# Substitutions on a Two-Helix Minibinder Facing an ArsR-Type Domain

The site studied here holds the only tryptophan in its target, an HTH arsR-type domain-containing protein from the DPANN group. That large aromatic side chain shares a face of helices and loops with serines, asparagines and several charged residues. Structures and outcomes alike come from a computational model that scores predicted interfaces; none is measured.

Target sequence: MFRKILIVKKEKPRLERDEELQWISNSLGLFNSDRDKERSCYRVFVELVDKKTPLRSDDIAEHSRLSRGTVVFHLNKLMESGLVINVDNKYKLREKRISTIIKKMRKDISQHLKEIEEIAKDFESKL

Starting minibinder, 63 residues: SELERALEYYKRLFNELDRLFDDMVRRQKGDDPEGRRAARAVFNAKVGANLIAMLLEDIIANQ

Here is the predicted structure of the unmutated complex.
């Protein structure tokens, strides 16, 4: 069942730039199929990715054509997910590059695995 | 098929974690470091469930 995946490296499809952002966003769970039919969280995220400057919630609401309450809710979600920060009542990506954000998430997972490895070695030393 | 059942399981898990995450965000009040850590953990878990679902979709599509 997983043999093809483990043996043959899967190539990612060649994507246009906008499709790449959609693929990244979907992988991060920003496309909630059951609870966000208009992809409002993604639309808020895209405003911050496309604009290189910090934005106020009012600016995002105007550009995305979403209510301010909806925008603020999604901005709070993006902040709690570690993707976005608030500085002086303006919002921006936590890091200049999305790849840096992903790298930090990868480091967190790797650190947890390292802790498991250390506990396993300790357990084995007591046999 | 067992692959399609597994896909439905992880889609459901994603939706449950997504709902929980949204609820945790709604309950955010002031300075709550433990609440923020818990929300981040739930977010990471839902990303994991979503990635497993995407992998299963790819396997099914390549049968």
């Amino acid at each position: 069942m997983f043999r093809k995946i483990l043996i043959v490296k899967k190539e990612k499809p060649r994507l246009e730039r906008d499709e790449e952002l959609q693929w990244i966003s979907n992988s991060l769970g920003l496309f909630n199929s059951d609870r966000d039919k208009e992809r409002s969280c993604y639309r808020v995220f895209v405003e911050l990715v496309d604009k290189k400057t910090p934005l106020r919630s009012d600016d995002i609401a105007e550009h995305s054509r979403l209510s301010r309450g909806t925008v603020v809710f999604h901005l709070n979600k993006l902040m709690e997910s570690g993707l976005v920060i608030n500085v002086d009542n303006k919002y921006k990506l936590r890091e200049k590059r999305i790849s840096t954000i992903i790298k930090k998430m990868r480091k967190d997972i790797s650190q947890h695995l390292k802790e498991i490895e250390e506990i396993a070695k300790d357990f084995e030393s007591k046999l | 098929s067992e692959l399609e059942r597994a896909l439905e399981y992880y889609k459901r898990l994603f939706n449950e974690l997504d709902r929980l995450f949204d609820d945790m965000v709604r309950r955010q009040k002031g300075d709550d470091p433990e609440g923020r850590r818990a929300a981040r953990a739930v977010f990471n878990a839902k990303v994991g469930a979503n990635l497993i679902a995407m992998l299963l979709e790819d396997i099914i599509a390549n049968q």

The tryptophan is Trp23. In the starting model, binder Met54 packs against it and against target Ser27. The binder's helix 1 places Asp18 and Asp22 near target Arg35, with Phe21 and Val25 beside target Lys77 and Glu80. Its helix 2 runs from Arg36 and Arg40, near Glu80, to Ile59, near target Ile5. Each round compares a pair of substitutions with the incumbent, the best design so far.

## Round 1: Arg40→Lys and Asn50→Gly

Looking at Arg40→Lys with Asn50→Gly, the predicted binding verdict is unfavorable by a large margin, and the incumbent stays. Both residues sit on helix 2. The arginine side chain hydrogen-bonds to the backbone of target Glu80 and packs on Ser81; the asparagine side chain hydrogen-bonds to the backbone of Asn26 and Ser27. With the pair in place, the model finds no reliable placement. Glycine has no side chain to replace the asparagine's bonds, which may contribute.

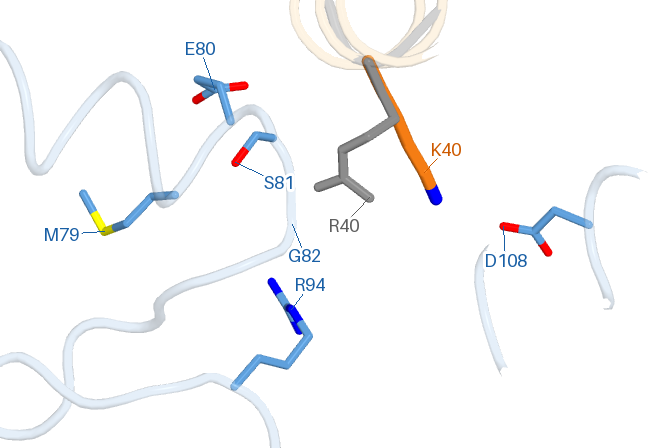
Arg40→Lys laid onto the starting pose near target Glu80, Ser81 and Arg94, with the old side chain gray, the new one orange and target residues blue. Dashes in these pictures mark polar contacts in a single prediction; the text counts only contacts that most of the models share.

## Round 2: Arg40→Lys and Leu51→Lys

The Arg40→Lys and Leu51→Lys change is predicted to hurt binding severely, so the incumbent is kept. Arg40 has the role just described, and Leu51, further along helix 2, packs on target Ser27. Neither lysine can be placed with confidence. A plausible reason is that Lys51 brings a charge to a spot where a nonpolar side chain had packed.

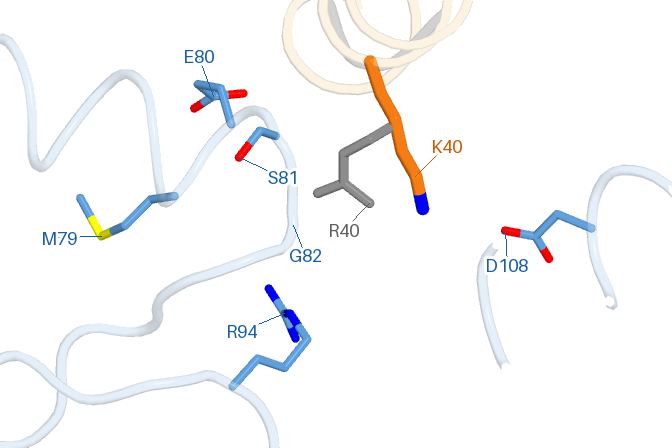
Arg40→Lys laid onto the incumbent's pose, near target Glu80, Ser81 and Arg94.

## Round 3: Leu3→Asp and Ile59→Met

From what the model says, Leu3→Asp with Ile59→Met likely diminishes binding, plainly though not drastically; the incumbent remains. Leu3, near the start of helix 1, has no lasting contact with the target. Ile59, near the end of helix 2, packs on target Ile5. The new interface is not confidently modelled. Methionine is nonpolar too, so the old contacts do not explain the drop.

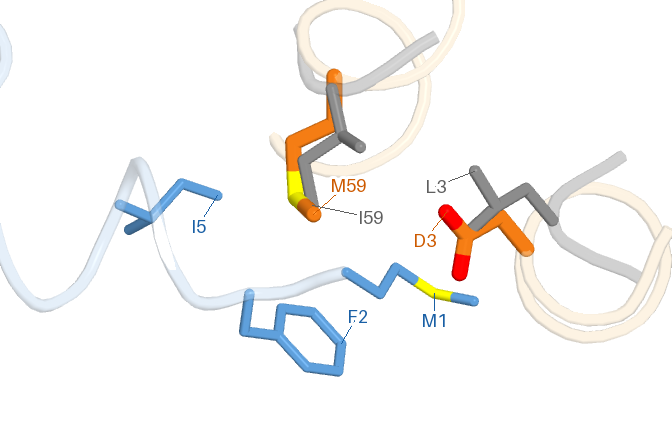
Leu3→Asp and Ile59→Met laid onto the incumbent's pose, near target Met1, Phe2 and Ile5.

## Round 4: Phe21→Met and Asp22→Leu

Looking at Phe21→Met with Asp22→Leu, the predicted verdict on binding is strongly unfavorable, and neither substitution is carried forward. These neighbors lie on helix 1. Phe21 packs on target Lys77, Glu80 and Ser81, while Asp22 forms salt bridges with Arg35 and Lys77. The variant has no dependable pose. Leucine cannot offer the negative charge that faces those two basic residues, a likely part of the loss.

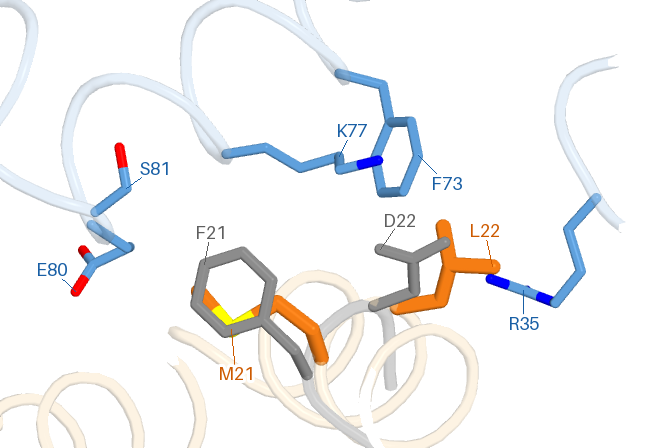
Phe21→Met and Asp22→Leu laid onto the incumbent's pose, near target Arg35, Lys77 and Glu80.

## Round 5: Arg36→Lys and Lys46→Leu

The Arg36→Lys and Lys46→Leu change is expected to hurt binding by a wide margin, leaving the incumbent in place. Arg36, early in helix 2, packs on target Glu80; Lys46, in the same helix, only grazes Gly29. Afterward, neither contact can be read with confidence. Lysine retains the positive charge opposite Glu80, so charge at position 36 does not account for the result.

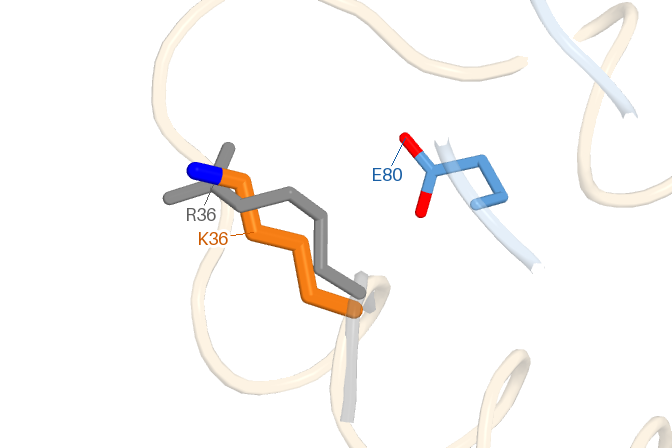
Arg36→Lys laid onto the incumbent's pose, near target Glu80.

## Round 6: Met54→Tyr and Ile59→Trp

From what the model says, Met54→Tyr with Ile59→Trp likely diminishes binding a great deal, and the incumbent holds. Both positions are in the later part of helix 2, where Met54 packs on target Trp23 and Ser27 and Ile59 on Ile5. The model cannot settle the altered interface. Both newcomers are bulkier than the residues they replace, so crowding is a reasonable inference.

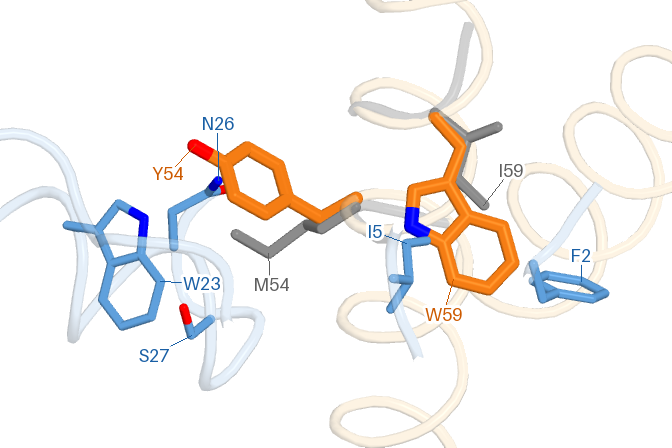
Met54→Tyr and Ile59→Trp laid onto the incumbent's pose, near target Ile5, Trp23 and Ser27.

## Round 7: Phe43→Leu and Asn62→Arg

Looking at Phe43→Leu with Asn62→Arg, the modelled binding verdict is unfavorable, again by a large step, and the incumbent stands. Phe43, in the middle of helix 2, packs on target Ser81. Asn62, near the binder's end, has no steady partner on the target. No trustworthy arrangement emerges for the variant. Leucine lacks the phenylalanine's aromatic ring, which may matter here.

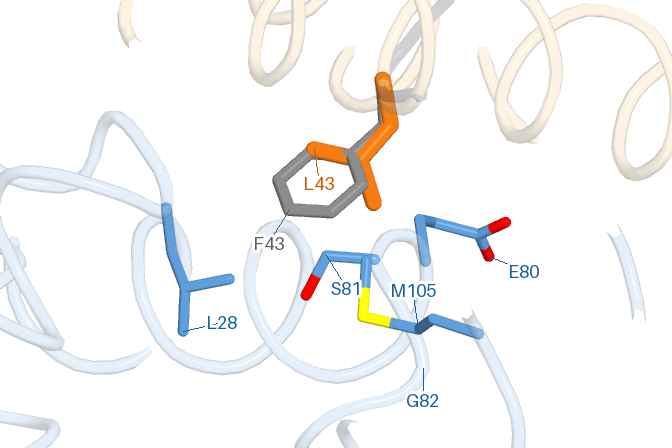
Phe43→Leu laid onto the incumbent's pose, near target Leu28, Ser81 and Met105.

## Round 8: Asp22→Ile and Arg36→Lys

The Asp22→Ile and Arg36→Lys change is predicted to hurt binding heavily; the incumbent is retained. On helix 1, Asp22 has its salt bridges with target Arg35 and Lys77, and on helix 2, Arg36 packs on Glu80. With both replaced, the predicted contacts are too uncertain to interpret. Isoleucine, like leucine in round 4, leaves the two basic target residues without that acid.

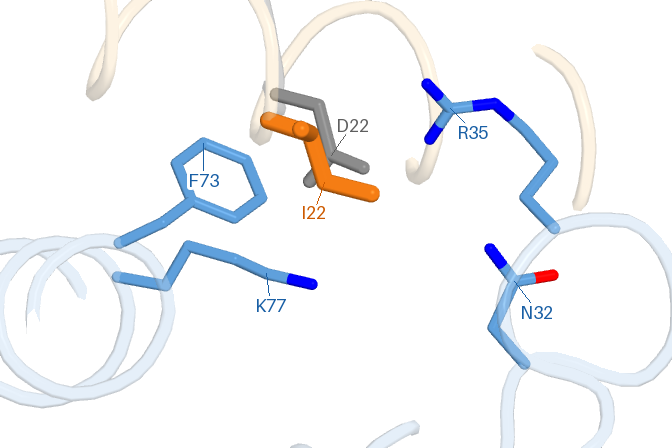
Asp22→Ile laid onto the incumbent's pose, near target Arg35, Phe73 and Lys77.

## Round 9: Asp18→Asn and Ile59→Asn

From what the model says, Asp18→Asn with Ile59→Asn likely has no effect on binding, and the incumbent is unchanged. Asp18, on helix 1, begins with a hydrogen bond to target Asn32 and a salt bridge with Arg35; Asn18 makes only slight contact there, and Asp22 loses its own salt bridge with Arg35. At the other end, Asn59 swaps packing on Ile5 for packing on Ile7 and a side-chain hydrogen bond to the backbone of Val8. Leu55 also packs on Ile7. These gains may offset the lost charge pairing.

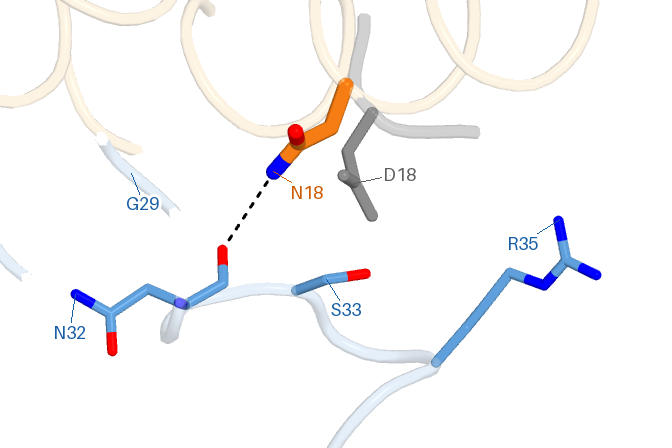
Asp18→Asn near target Gly29, Asn32, Ser33 and Arg35.

## Round 10: Val25→Pro and Lys46→Met

Looking at Val25→Pro with Lys46→Met, the predicted binding verdict is unfavorable, a plain loss, and the incumbent continues. Val25 sits on helix 1 against target Phe73, Asn76, Lys77 and Glu80, while Lys46 lightly touches Gly29 from helix 2. The model gives no secure position for either replacement. Proline fits poorly within a helix, so it may disturb the surface that Val25 helps form.

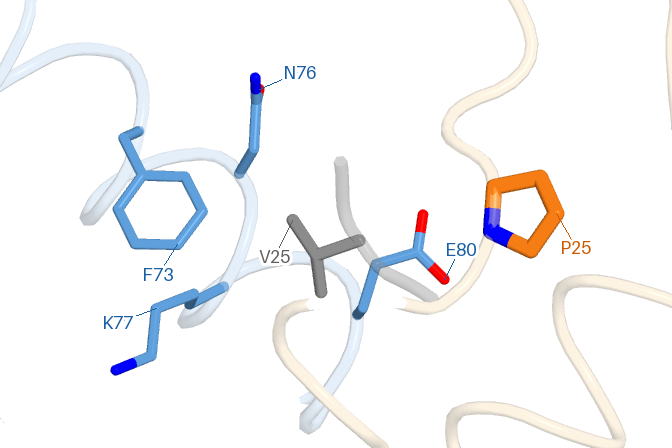
Val25→Pro laid onto the incumbent's pose, near target Phe73, Asn76, Lys77 and Glu80.

## Round 11: Arg19→Asp and Val25→Tyr

The Arg19→Asp and Val25→Tyr change is predicted to hurt binding sharply, and the incumbent keeps its place. Both residues are on helix 1. Arg19 packs on target Arg35 despite their like charges, and Val25 fills its nonpolar spot beside Phe73 and Lys77. The variant's contacts are unresolved. Aspartate should suit Arg35 better on charge alone, so charge does not explain the drop; tyrosine's greater size might.

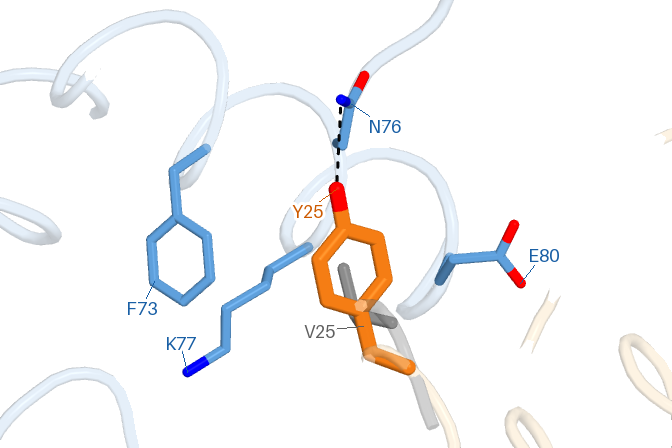
Val25→Tyr near target Phe73, Asn76, Lys77 and Glu80.

## Round 12: Asn44→Tyr and Leu55→Glu

From what the model says, Asn44→Tyr with Leu55→Glu likely enhances binding by a large margin, and both substitutions pass into a new incumbent. On helix 2, Asn44 had only a slight touch on target Met105. Tyr44 packs on Met105, Asp108 and Ile109 and hydrogen-bonds to Asp108; Phe43 also gains packing on Met105. Leu55 gives up its packing on Ile5, and Glu55 finds no lasting partner. Tyrosine's combination of ring and hydroxyl plausibly suits this mixed patch, though the pair was tested together.

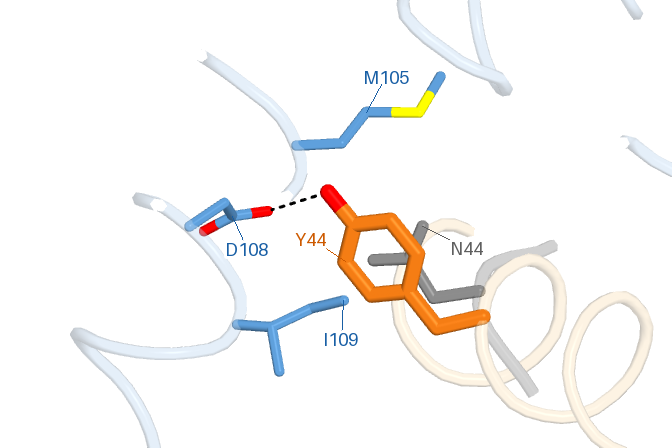
Asn44→Tyr near target Met105, Asp108 and Ile109.

## Round 13: Phe21→Asp and Gln28→Ala

Looking at Phe21→Asp with Gln28→Ala, the computed binding verdict is strongly unfavorable, so the incumbent remains. Phe21 packs on target Lys77 and Glu80 from helix 1; Asp21 still packs on Lys77 but brings a like charge close to Glu80. In the loop, Ala28 loses most of Gln28's contact with Glu80. Salt bridges from Asp18 to Arg35 and from Arg36 to Glu80 also disappear, despite new packing by Phe14, Ala39 and Arg40. Repulsion at Glu80 is a likely contributor.

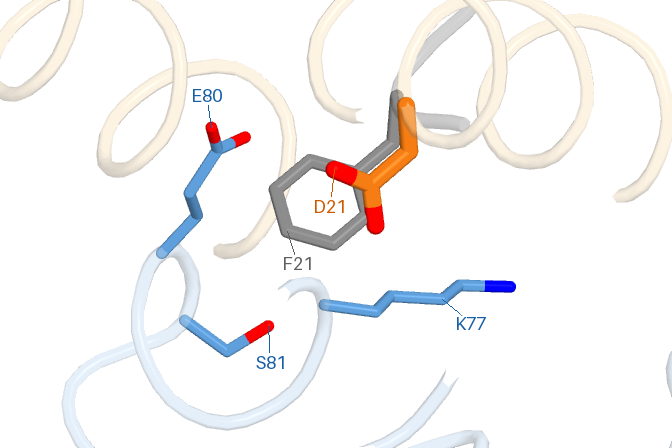
Phe21→Asp near target Lys77, Glu80 and Ser81.

## Round 14: Phe43→Leu and Leu51→Ile

The Phe43→Leu and Leu51→Ile change is predicted to hurt binding badly, and the incumbent is kept. Both are helix 2 residues. Leu43 still packs on target Ser81 but loses Met105, while Ile51 has only a weak touch on Ser27. Arg40 loses its hydrogen bond to the Glu80 backbone and its packing on Ser81; Asn50 gains a bond to the Ser27 backbone. The missing aromatic ring may explain the lost reach to Met105.

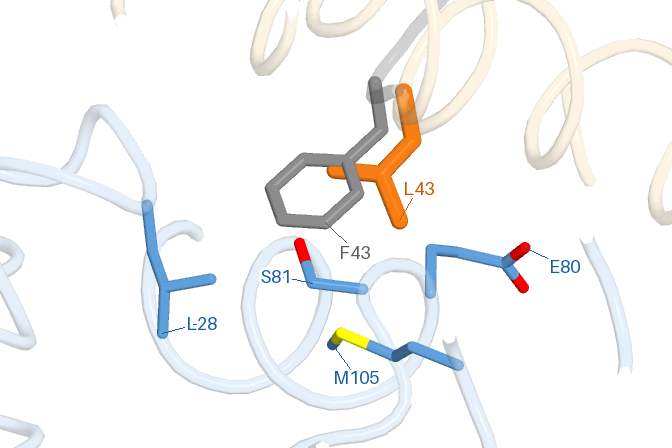
Phe43→Leu near target Leu28, Glu80, Ser81 and Met105.

## Round 15: Arg27→Glu and Gly48→Ala

From what the model says, Arg27→Glu with Gly48→Ala likely enhances binding, a plain gain, and both join the new incumbent. Arg27 is on helix 1 and Gly48 on helix 2; neither they nor their replacements hold a steady target contact. Elsewhere, the Asn50 side chain gains a hydrogen bond to the Ser27 backbone, while Phe43 loses its packing on Met105. These mixed shifts do not clearly explain the improvement.

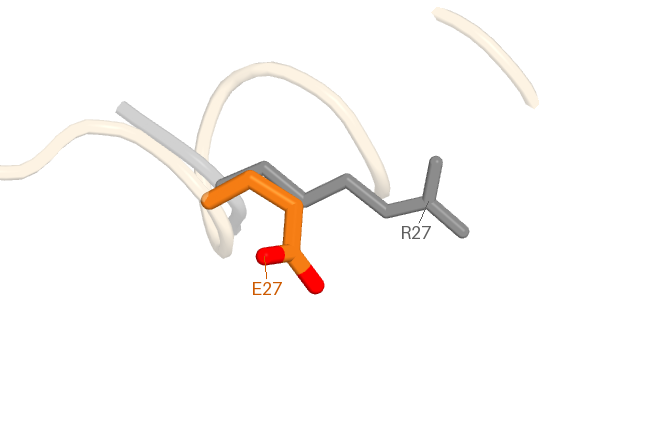
Arg27→Glu, with no target residue close enough to be drawn.

## Round 16: Phe21→Met and Ile59→Thr

Looking at Phe21→Met with Ile59→Thr, the predicted binding verdict is unfavorable, a plain step down, and the incumbent stays. Met21 keeps its packing on target Lys77 but loses Glu80. Position 59 has no steady contact before or after. Asp18 gains a salt bridge with Lys77, yet Asp22 stops packing there; Ala39 and Arg40 gain packing on Glu80 and Gly82. Losing the aromatic ring at position 21 may outweigh these gains.

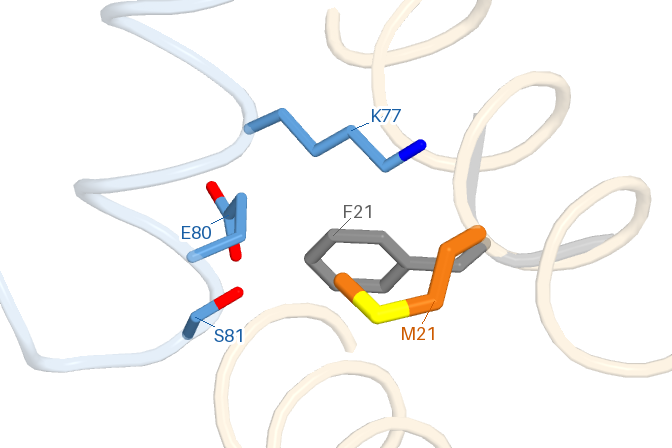
Phe21→Met near target Lys77, Glu80 and Ser81.

## Round 17: Leu3→Gln and Leu51→Glu

The Leu3→Gln and Leu51→Glu change is predicted to hurt binding by a large margin, and the incumbent is untouched. Leu3 again has no lasting target contact, whereas Leu51 packs on target Ser27 from helix 2. The variant yields no pose firm enough to read. As with lysine in round 2, a charge replaces a nonpolar side chain at position 51, a probable handicap.

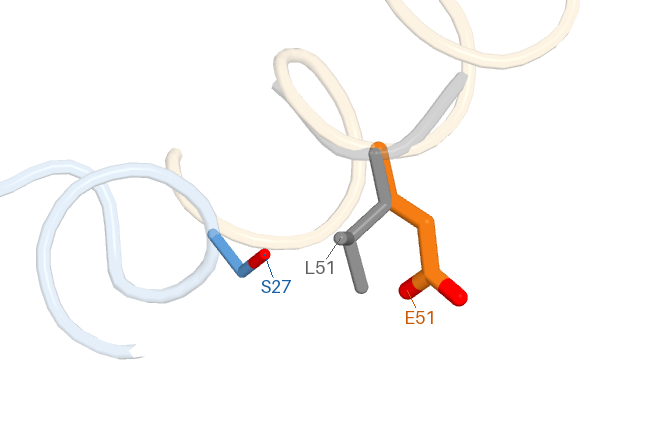
Leu51→Glu laid onto the incumbent's pose, near target Ser27.

## Round 18: Tyr44→Phe and Ile59→Val

From what the model says, Tyr44→Phe with Ile59→Val likely diminishes binding greatly, so the incumbent holds. Phe44 still packs on target Met105 but loses Asp108, including the hydrogen bond, and Ile109. Position 59 makes no steady contact in either version. Phenylalanine differs from tyrosine only by lacking the hydroxyl, so that group probably matters, although the paired substitution leaves some doubt.

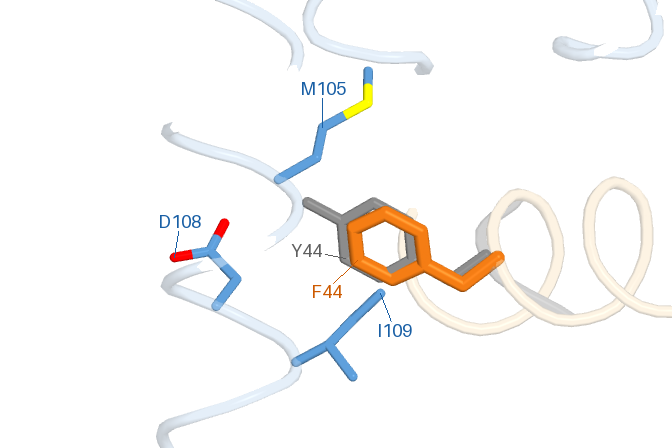
Tyr44→Phe near target Met105, Asp108 and Ile109.

## The best design

The overall best is the incumbent from round 15, carrying Asn44→Tyr, Leu55→Glu, Arg27→Glu and Gly48→Ala. Its predicted binding is far better than the start's, and its interface is modelled with confidence.

Final sequence: SELERALEYYKRLFNELDRLFDDMVREQKGDDPEGRRAARAVFYAKVAANLIAMELEDIIANQ

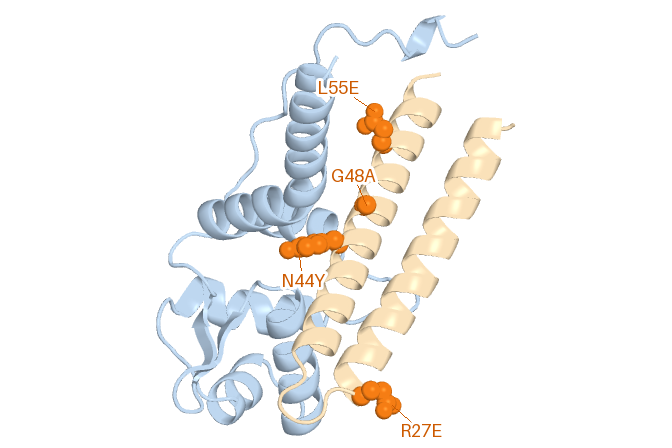
The whole final complex, with the target pale blue, the binder pale orange and the side chains that differ from the start shown as orange spheres.

## What this target wants from a binder

The predictions favor a helix 1 that sets an acid at position 22 against target Arg35 and Lys77, flanked by an aromatic at 21 and a modest nonpolar residue at 25. Leucine and isoleucine at 22, methionine and aspartate at 21, and proline and tyrosine at 25 all appear in losing pairs. Asp18 also meets Arg35 in the final model, but its replacement by asparagine is neutral alongside Ile59→Asn, so the acid there seems less critical.

On helix 2, the predictions favor tyrosine at 44, where ring and hydroxyl together meet Met105, Asp108 and Ile109. Phenylalanine at 43, arginine at 40, asparagine at 50 and leucine at 51 are best left alone: every replacement tried there belongs to a losing pair. At 51, even isoleucine does poorly, so being nonpolar is not enough. Lys46, whose side chain hydrogen-bonds to the Gly29 backbone in the final model, also has no successful replacement.

Position 59 calls for no firm rule, since its outcomes range from neutral to much worse, always with a partner substitution. What to avoid is clearer: stripping the acid that faces Arg35 and Lys77, placing an acid beside Glu80, or putting a charge where Leu51 packs. The gains from Arg27→Glu and Gly48→Ala show that positions without target contacts can matter too, but not which of the two deserves the credit. Because every round pairs two substitutions, these remain predicted preferences, best tested one position at a time.